Minibinder mutations against a DUF721 domain-containing protein

A methionine on one of the target's helices lay against two helices of the starting binder, in a site that ran from a largely nonpolar helical face to a short stretch of strand. The target was a DUF721 domain-containing protein from Comamonadaceae, possibly one domain of it, and the binder had 90 residues. All structures and changes in binding described here were computed, and none was checked by measurement.

Target sequence: MNRRQTPFTLQQAADESPTLAGLMARARDADLRLKAVEDLIPAGMRAGIQAGPAEGSDWCLLVNGSAAAAKLRQLGPMLVTRLRARGWDVATIRIKVRGQPR

Starting binder: MRRRYFRLYRLLRRQGFTRRQARRFVRAVERANRRIRRGGIRSREEIRDELLQAFLEVLMEFAGELPPGVRMERALRRVFEEALEIAFAQ

Here is the predicted structure of the unmutated complex.
Amino acid sequence: MNRRQTPFTLQQAADESPTLAGLMARARDADLRLKAVEDLIPAGMRAGIQAGPAEGSDWCLLVNGSAAAAKLRQLGPMLVTRLRARGWDVATIRIKVRGQPR
Amino acid sequence: MRRRYFRLYRLLRRQGFTRRQARRFVRAVERANRRIRRGGIRSREEIRDELLQAFLEVLMEFAGELPPGVRMERALRRVFEEALEIAFAQ
Repeated sequence: MNRRQTPFTLQQAADESPTLAGLMARARDADLRLKAVEDLIPAGMRAGIQAGPAEGSDWCLLVNGSAAAAKLRQLGPMLVTRLRARGWDVATIRIKVRGQPR
Repeated sequence: MRRRYFRLYRLLRRQGFTRRQARRFVRAVERANRRIRRGGIRSREEIRDELLQAFLEVLMEFAGELPPGVRMERALRRVFEEALEIAFAQ
């Protein structure tokens, strides 16, 4: 049985639902990150925050309104410190403002 | 609306998604298919990437509500395959 050099290995067959399983894992990871920092976010703001995807060392948070975005940006360094303490490789958190969700 | 999208909705419901979740998936697929058509995207790989992005957006929205596990993964795969068929048919 070959390892990484075989394009269609047993491991690939087991892991690969390839990109769809990966997307599910990314979404779950984003949820876990938000839960890990949730207590650092003022309670009144939490309902307006949605976890976004991570790309490399950047993690995205979506928020409703410019005021919430500004406050979250001020909290950014503290959130990054918490995430790194919990084992995530995060260098920055990007804050994006949303209008209406849908 | 279109018969194929109604069939996608029904498939989602049979897989255990709520009405809200199912409508959101259908809407994301519809939006992705419009982008594919307007952009002249014909590559099967690019079409797949568009649909994967659409699925990611919905999965992020419902991450805390979707049950984990192999059953959910299998359900999403079936839904994604149907979405691909719709996209490839246009």

At the start, binder helix 3 laid L52, L56, L59, M60 and A63 along the target's helical face, with M60 also reaching the strand. Binder helix 4 placed M72, E73 and L76 against the methionine, target M24. Each variant was compared with the parent, the best design up to that point. Mutated positions always belong to the binder, and the residues they touch to the target.

Variant 1. R24->E changed a helix 2 residue with no steady target contact, and L56->I changed a helix 3 residue that rested on target L23. The variant ranked far worse, and the model could not place it confidently. Isoleucine's branch near the backbone may have fitted poorly, or the charge reversal may have disturbed the binder itself.

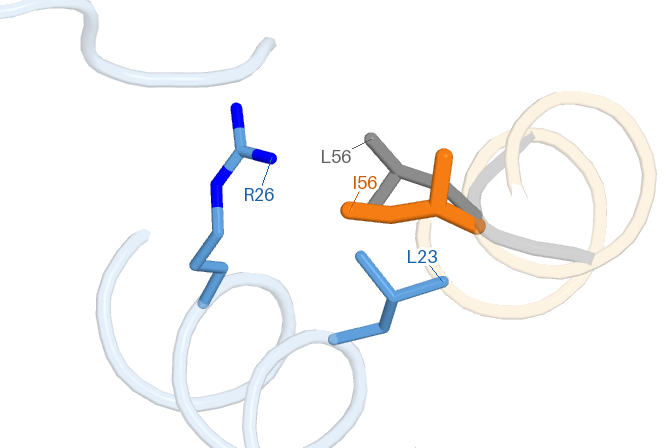
L56->I overlaid on the parent's pose near target L23 and R26, with the old side chain gray, the new one orange and target residues blue. Only one of the repeated predictions is pictured each time, with dashes for its possible hydrogen bonds; a bond that most other predictions lack is treated as absent in the text.

Variant 2. M60->L replaced the helix 3 methionine that touched target R26, A27, A30, G52 and P53. Predicted affinity was higher, and this became the parent. Leucine kept only A27, G52 and P53. A compact, less flexible side chain probably suited this junction of helix and strand better than one with a wider reach.

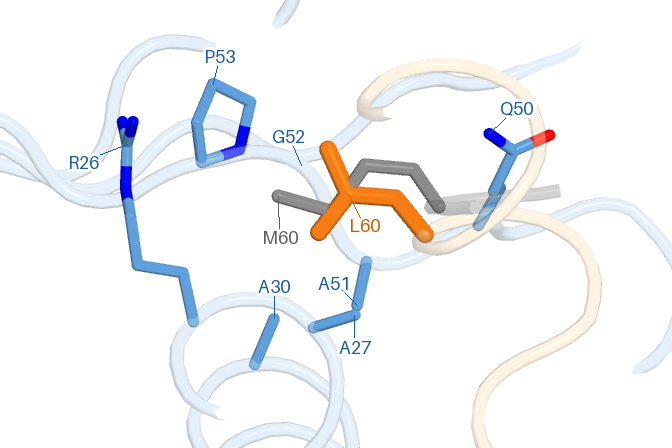
M60->L among target R26, A27, A30, G52 and P53.

Variant 3. E61->N shortened and neutralized a helix 3 side chain that lay against target Q50. It was a poorer predicted binder. Asparagine formed a hydrogen bond to Q50, but that apparently did not make up for the glutamate's length or charge.

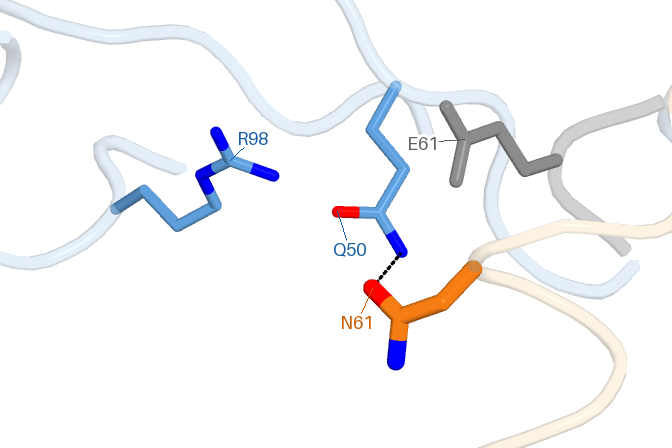
E61->N beside target Q50 and R98.

Variant 4. M72->F and R77->Y altered helix 4, where the old residues touched target M24 and L20, respectively. The pair underperformed in silico. F72 stayed on M24, while Y77 contacted S17 and L20 and hydrogen-bonded to the S17 backbone. Binder L76 gained target L20, and binder L52 lost target T19. The rigid rings may have changed how the helices sat, though neither could be blamed individually.

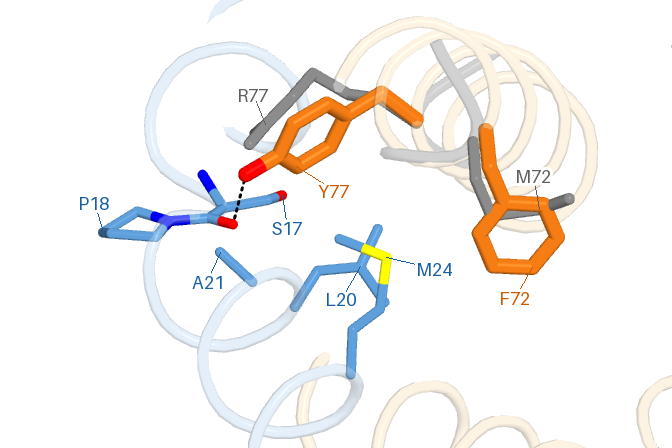
M72->F and R77->Y near target S17, L20 and M24.

Variant 5. L60->V shortened the residue seated on target A27, G52 and P53. By the model, this variant was less likely to bind. The pose shifted, and valine touched A27, A30, A51 and G52 but no longer P53. Since both methionine and valine fell behind leucine, the spot seemed to select for shape as well as hydrophobicity.

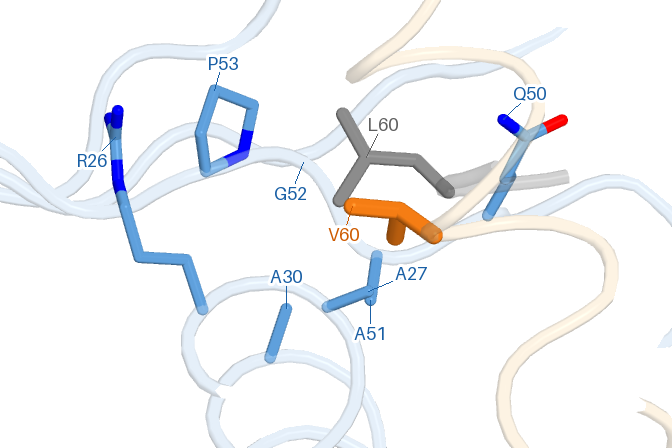
L60->V among target A27, A30, A51, G52 and P53.

Variant 6. R48->M removed a helix 3 charge that only grazed target D15 and T19. The design ranked worse. In a shifted pose, M48 and binder L84 both met target F8. The new nonpolar contacts may have been worth less than a positive charge near the target's acidic residues.

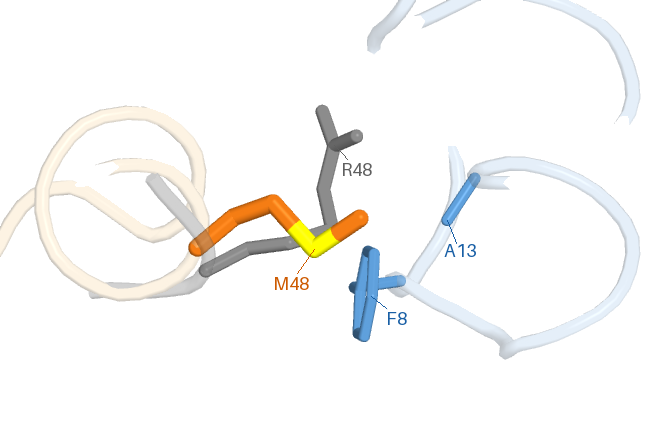
R48->M near target F8 and A13.

Variant 7. E81->H and F88->L changed helix 4 residues that had no lasting contact with the target. The variant outperformed the parent in silico, and both mutations were carried forward. Neither new residue made a steady contact, and binder E61 lost its packing on target Q50, so the contacts did not explain the gain.

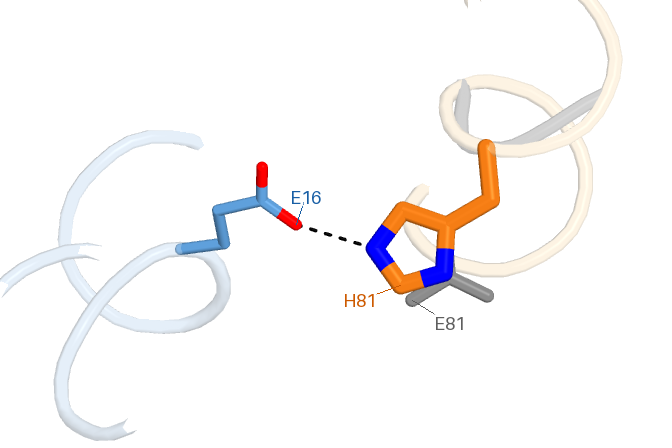
E81->H with target E16.

Variant 8. E45->W enlarged a helix 3 residue with no steady target contact, and M72->F replaced a residue lying on target M24. Predicted affinity was lower. W45 reached target T9, F72 remained on M24, and the backbone of binder P67 hydrogen-bonded to target R28. M72->F had now appeared in two losing pairs, which cast suspicion on the ring without isolating it.

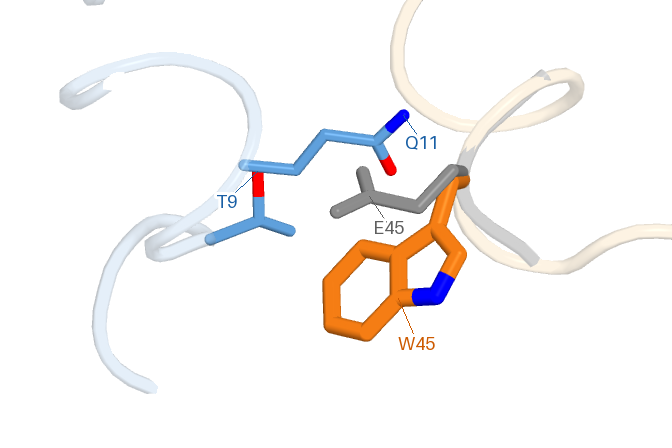
E45->W near target T9 and Q11.

Variant 9. E61->L and A63->L changed helix 3 residues, the first brushing target Q50 and the second sitting on A27 and D31. The result was a much poorer predicted binder. The pose moved: L61 had no steady partner, and L63 added R28. Binder R44 gained a salt bridge with target E16, while binder E73 lost target A21. Extra bulk at 63 may have pushed the helix out of place.

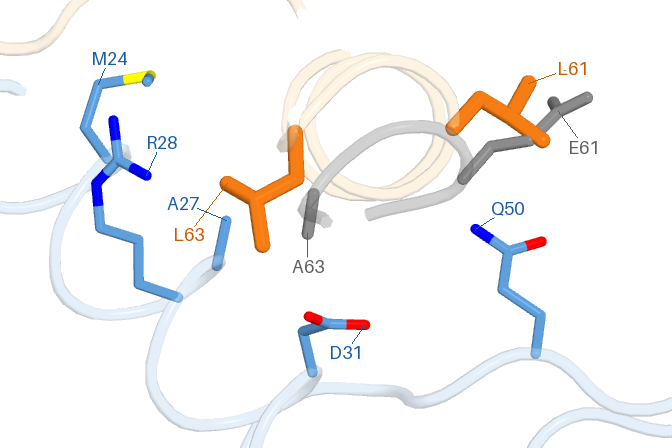
E61->L and A63->L near target A27, R28, D31 and Q50.

Variant 10. L56->Y put an aromatic ring in place of the leucine on target L23. It ranked about the same, and the parent was retained. With a shift in pose, tyrosine spread over L23, R26, A27 and P53. The position evidently had room for a ring, but wider coverage brought no predicted benefit.

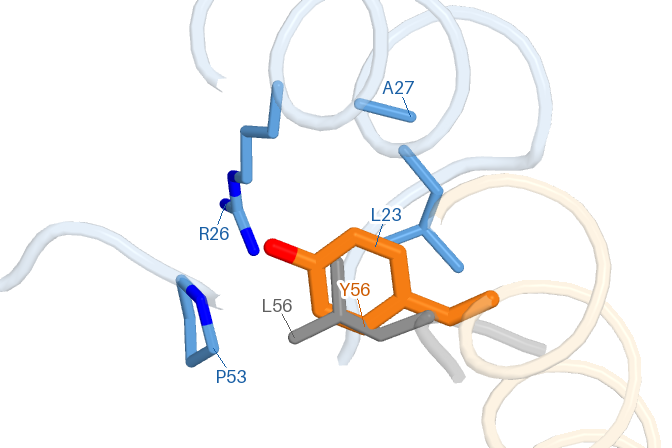
L56->Y beside target L23, R26, A27 and P53.

Variant 11. A63->F enlarged the alanine on target A27 and D31. The model made this variant far less likely to bind. Phenylalanine kept those partners and added R28, as leucine had. This single mutation suggested that the helices approached too closely here for a large nonpolar group, especially beside charged target residues.

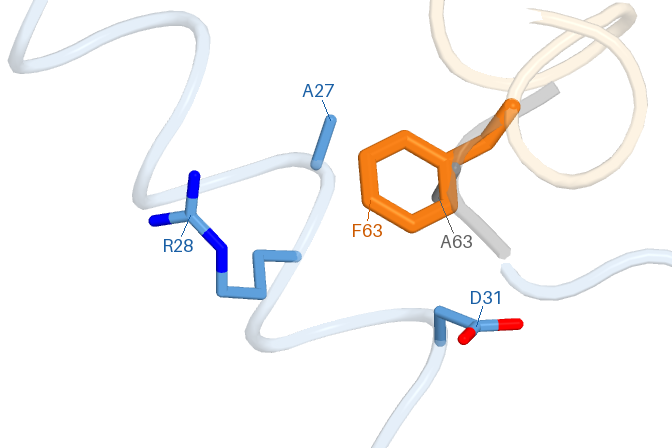
A63->F against target A27, R28 and D31.

Variant 12. F55->K and E61->D altered helix 3, where F55 lightly touched target L20 and L23, and E61 lightly touched Q50. Predicted affinity was much lower, with no reliable pose. Lysine may have brought a charge into a nonpolar region or weakened the binder's core, although the shorter acid at 61 could also have contributed.

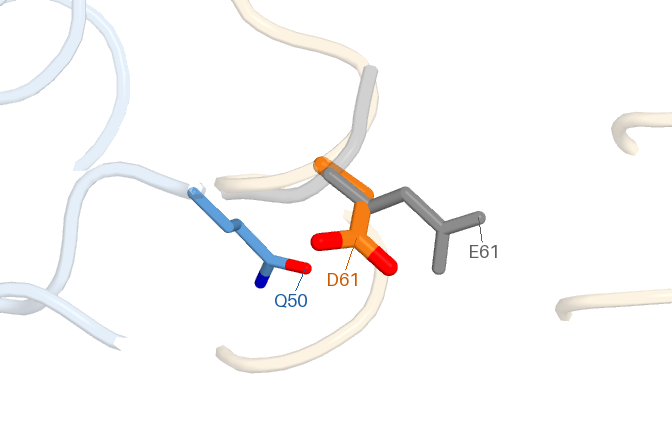
E61->D overlaid on the parent's pose near target Q50.

Variant 13. L52->A and L59->Q replaced helix 3 leucines, the first on target T19, L20 and L23 and the second on L23 and M24. The variant underperformed badly in silico and found no dependable placement. Shrinking one leucine and making the other polar probably stripped away much of the hydrophobic cover around target L23.

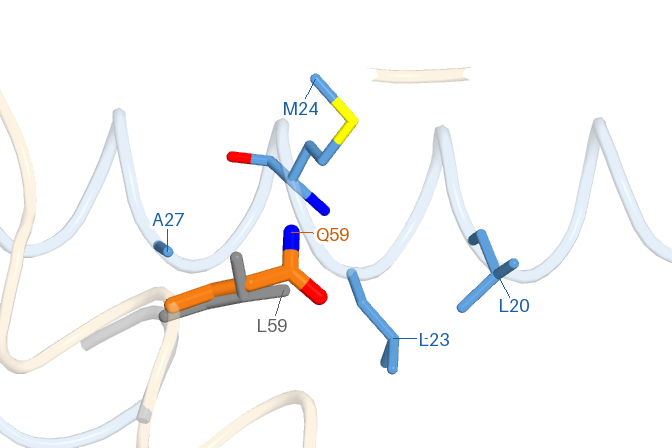
L59->Q overlaid on the parent's pose near target L20, L23, M24 and A27.

Variant 14. E57->L changed a helix 3 residue that skimmed target Q50, and F80->W enlarged a helix 4 ring resting on target L20. Together they ranked far worse. The L57 backbone hydrogen-bonded to Q50 and W80 stayed on L20, but binder E73 lost target A21. Tryptophan may have wedged helix 4 outward, though these modest contact changes hardly accounted for so large a drop.

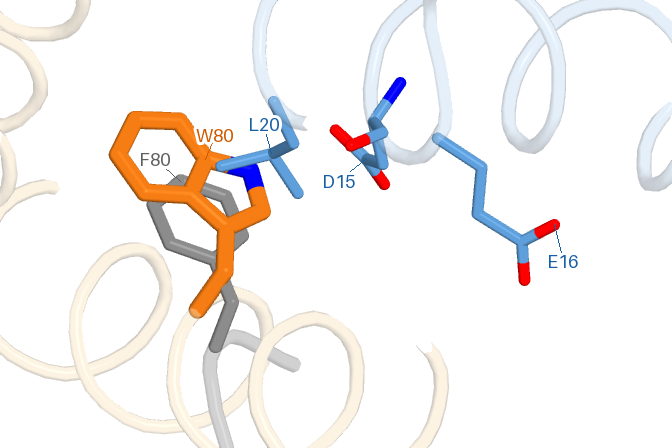
F80->W near target D15, E16 and L20.

Variant 15. G64->I added a branched side chain at the end of helix 3, where glycine was in marginal contact with target D31 and K35. This was a far poorer predicted binder, and its position on the target was uncertain. Glycine can adopt backbone angles that isoleucine tolerates poorly, so the mutation may have distorted the turn out of the helix.

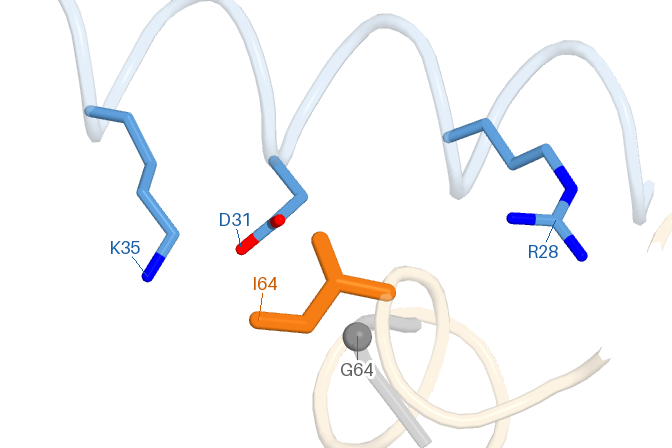
G64->I near target R28, D31 and K35.

Variant 16. D49->E lengthened a helix 3 acid with no steady target contact, and E73->I replaced a helix 4 acid lying on target A21 and M24. Predicted affinity was higher, and the parent took on both mutations. E49 still had no steady partner, while I73 touched S17, A21 and M24. Binder R48 gained a salt bridge with target E16 and a hydrogen bond to T19, and binder L56 reached target R26. Isoleucine plausibly suited the nonpolar patch better than a charge, but its share of the gain was not isolated.

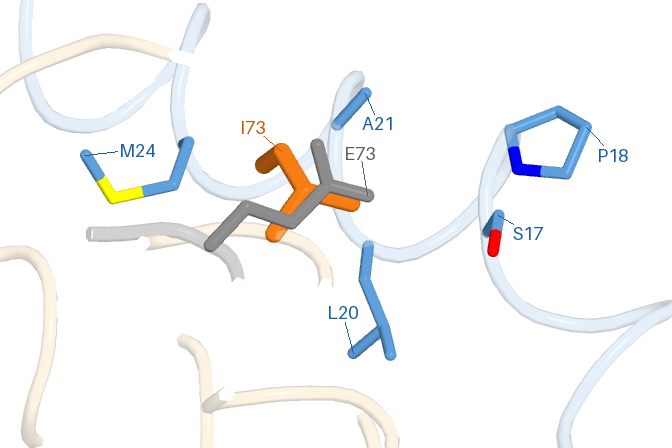
E73->I among target S17, L20, A21 and M24.

Variant 17. G64->N gave a polar side chain to the glycine that just reached target D31. It ranked worse. Asparagine only brushed D31 and K35, and binder L66, in the following loop, came off target M24. Asparagine mimics glycine's backbone angles better than isoleucine does, which could explain the smaller penalty.

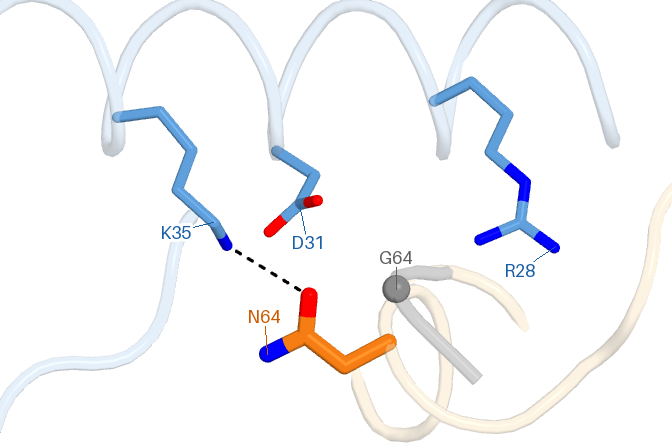
G64->N near target R28, D31 and K35.

Variant 18. L59->N and E61->M replaced the leucine on target L23 and M24 and the glutamate on target Q50. The model judged the variant less likely to bind. N59 barely reached L23, M24 and A27, and M61 barely reached Q50. Binder R77 gained a salt bridge with target D15, but binder L52 lost L23, and binder L66 and I73 lost M24. A polar residue at 59 may have loosened the whole hydrophobic cluster.

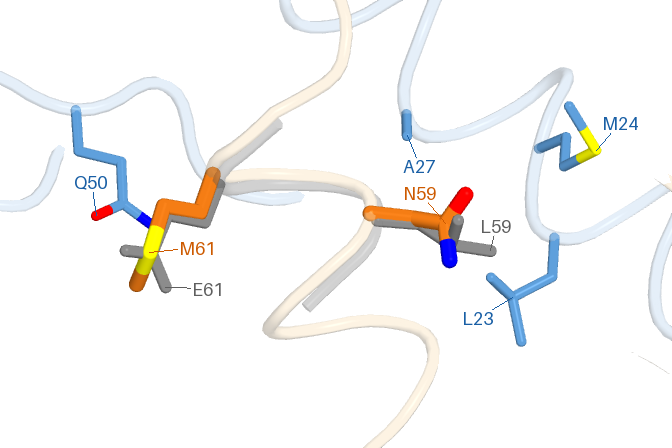
L59->N and E61->M near target L23, M24, A27 and Q50.

Variant 19. L59->F enlarged the residue on target L23 and M24, and L60->G removed the side chain on target A27, G52 and P53. Predicted affinity was far lower, and no trustworthy pose emerged. Glycine probably left the junction unfilled and weakened helix 3, while the ring may have crowded its neighbors.

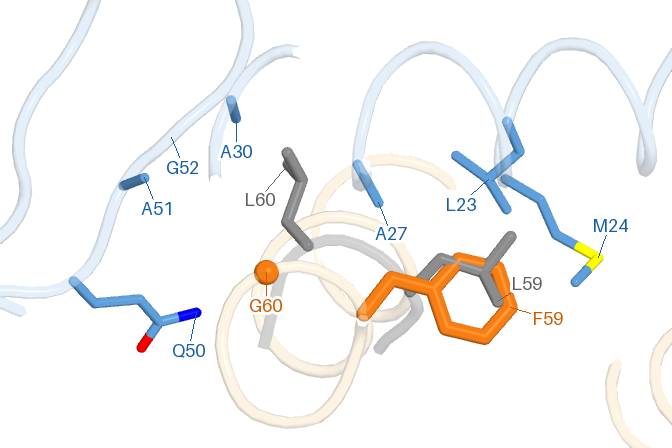
L59->F and L60->G near target L23, M24, A27 and G52.

The best design overall was variant 16, which carried D49->E, M60->L, E73->I, E81->H and F88->L. It ranked far better than the start, and its interface was predicted with confidence.

Final binder: MRRRYFRLYRLLRRQGFTRRQARRFVRAVERANRRIRRGGIRSREEIREELLQAFLEVLLEFAGELPPGVRMIRALRRVFHEALEIALAQ

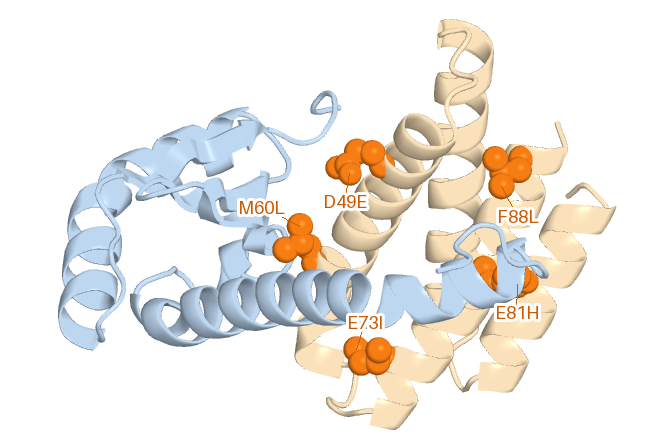
The final complex, with the target pale blue, the binder pale orange and side chains that differ from the start as orange spheres.

The predictions favored a closely fitted nonpolar surface over target L20, L23, M24 and A27. Binder L52, L56 and L59 covered target L23, while binder L59, L66, M72, I73 and L76 surrounded target M24, and binder F80 lay on target L20. At binder position 60, facing target A27, G52 and P53, leucine beat both methionine and valine. Position 56 accepted tyrosine without gain.

At the edges, the predictions favored keeping binder R48 near target E16 and T19, and binder E61 near target Q50. Binder R77 added a hydrogen bond to target S17. Near target D31, the model preferred the small binder residues A63 and G64.

The clearest things to avoid, by the model, were bulk at binder 63 and replacement of G64. Polar residues at 55 or 59, loss of side-chain volume at 52, and larger side chains with rings at 72 or 80 also accompanied lower predicted affinity, but only in paired mutations. Extra contacts alone were a poor guide, since several variants gained them and still ranked worse.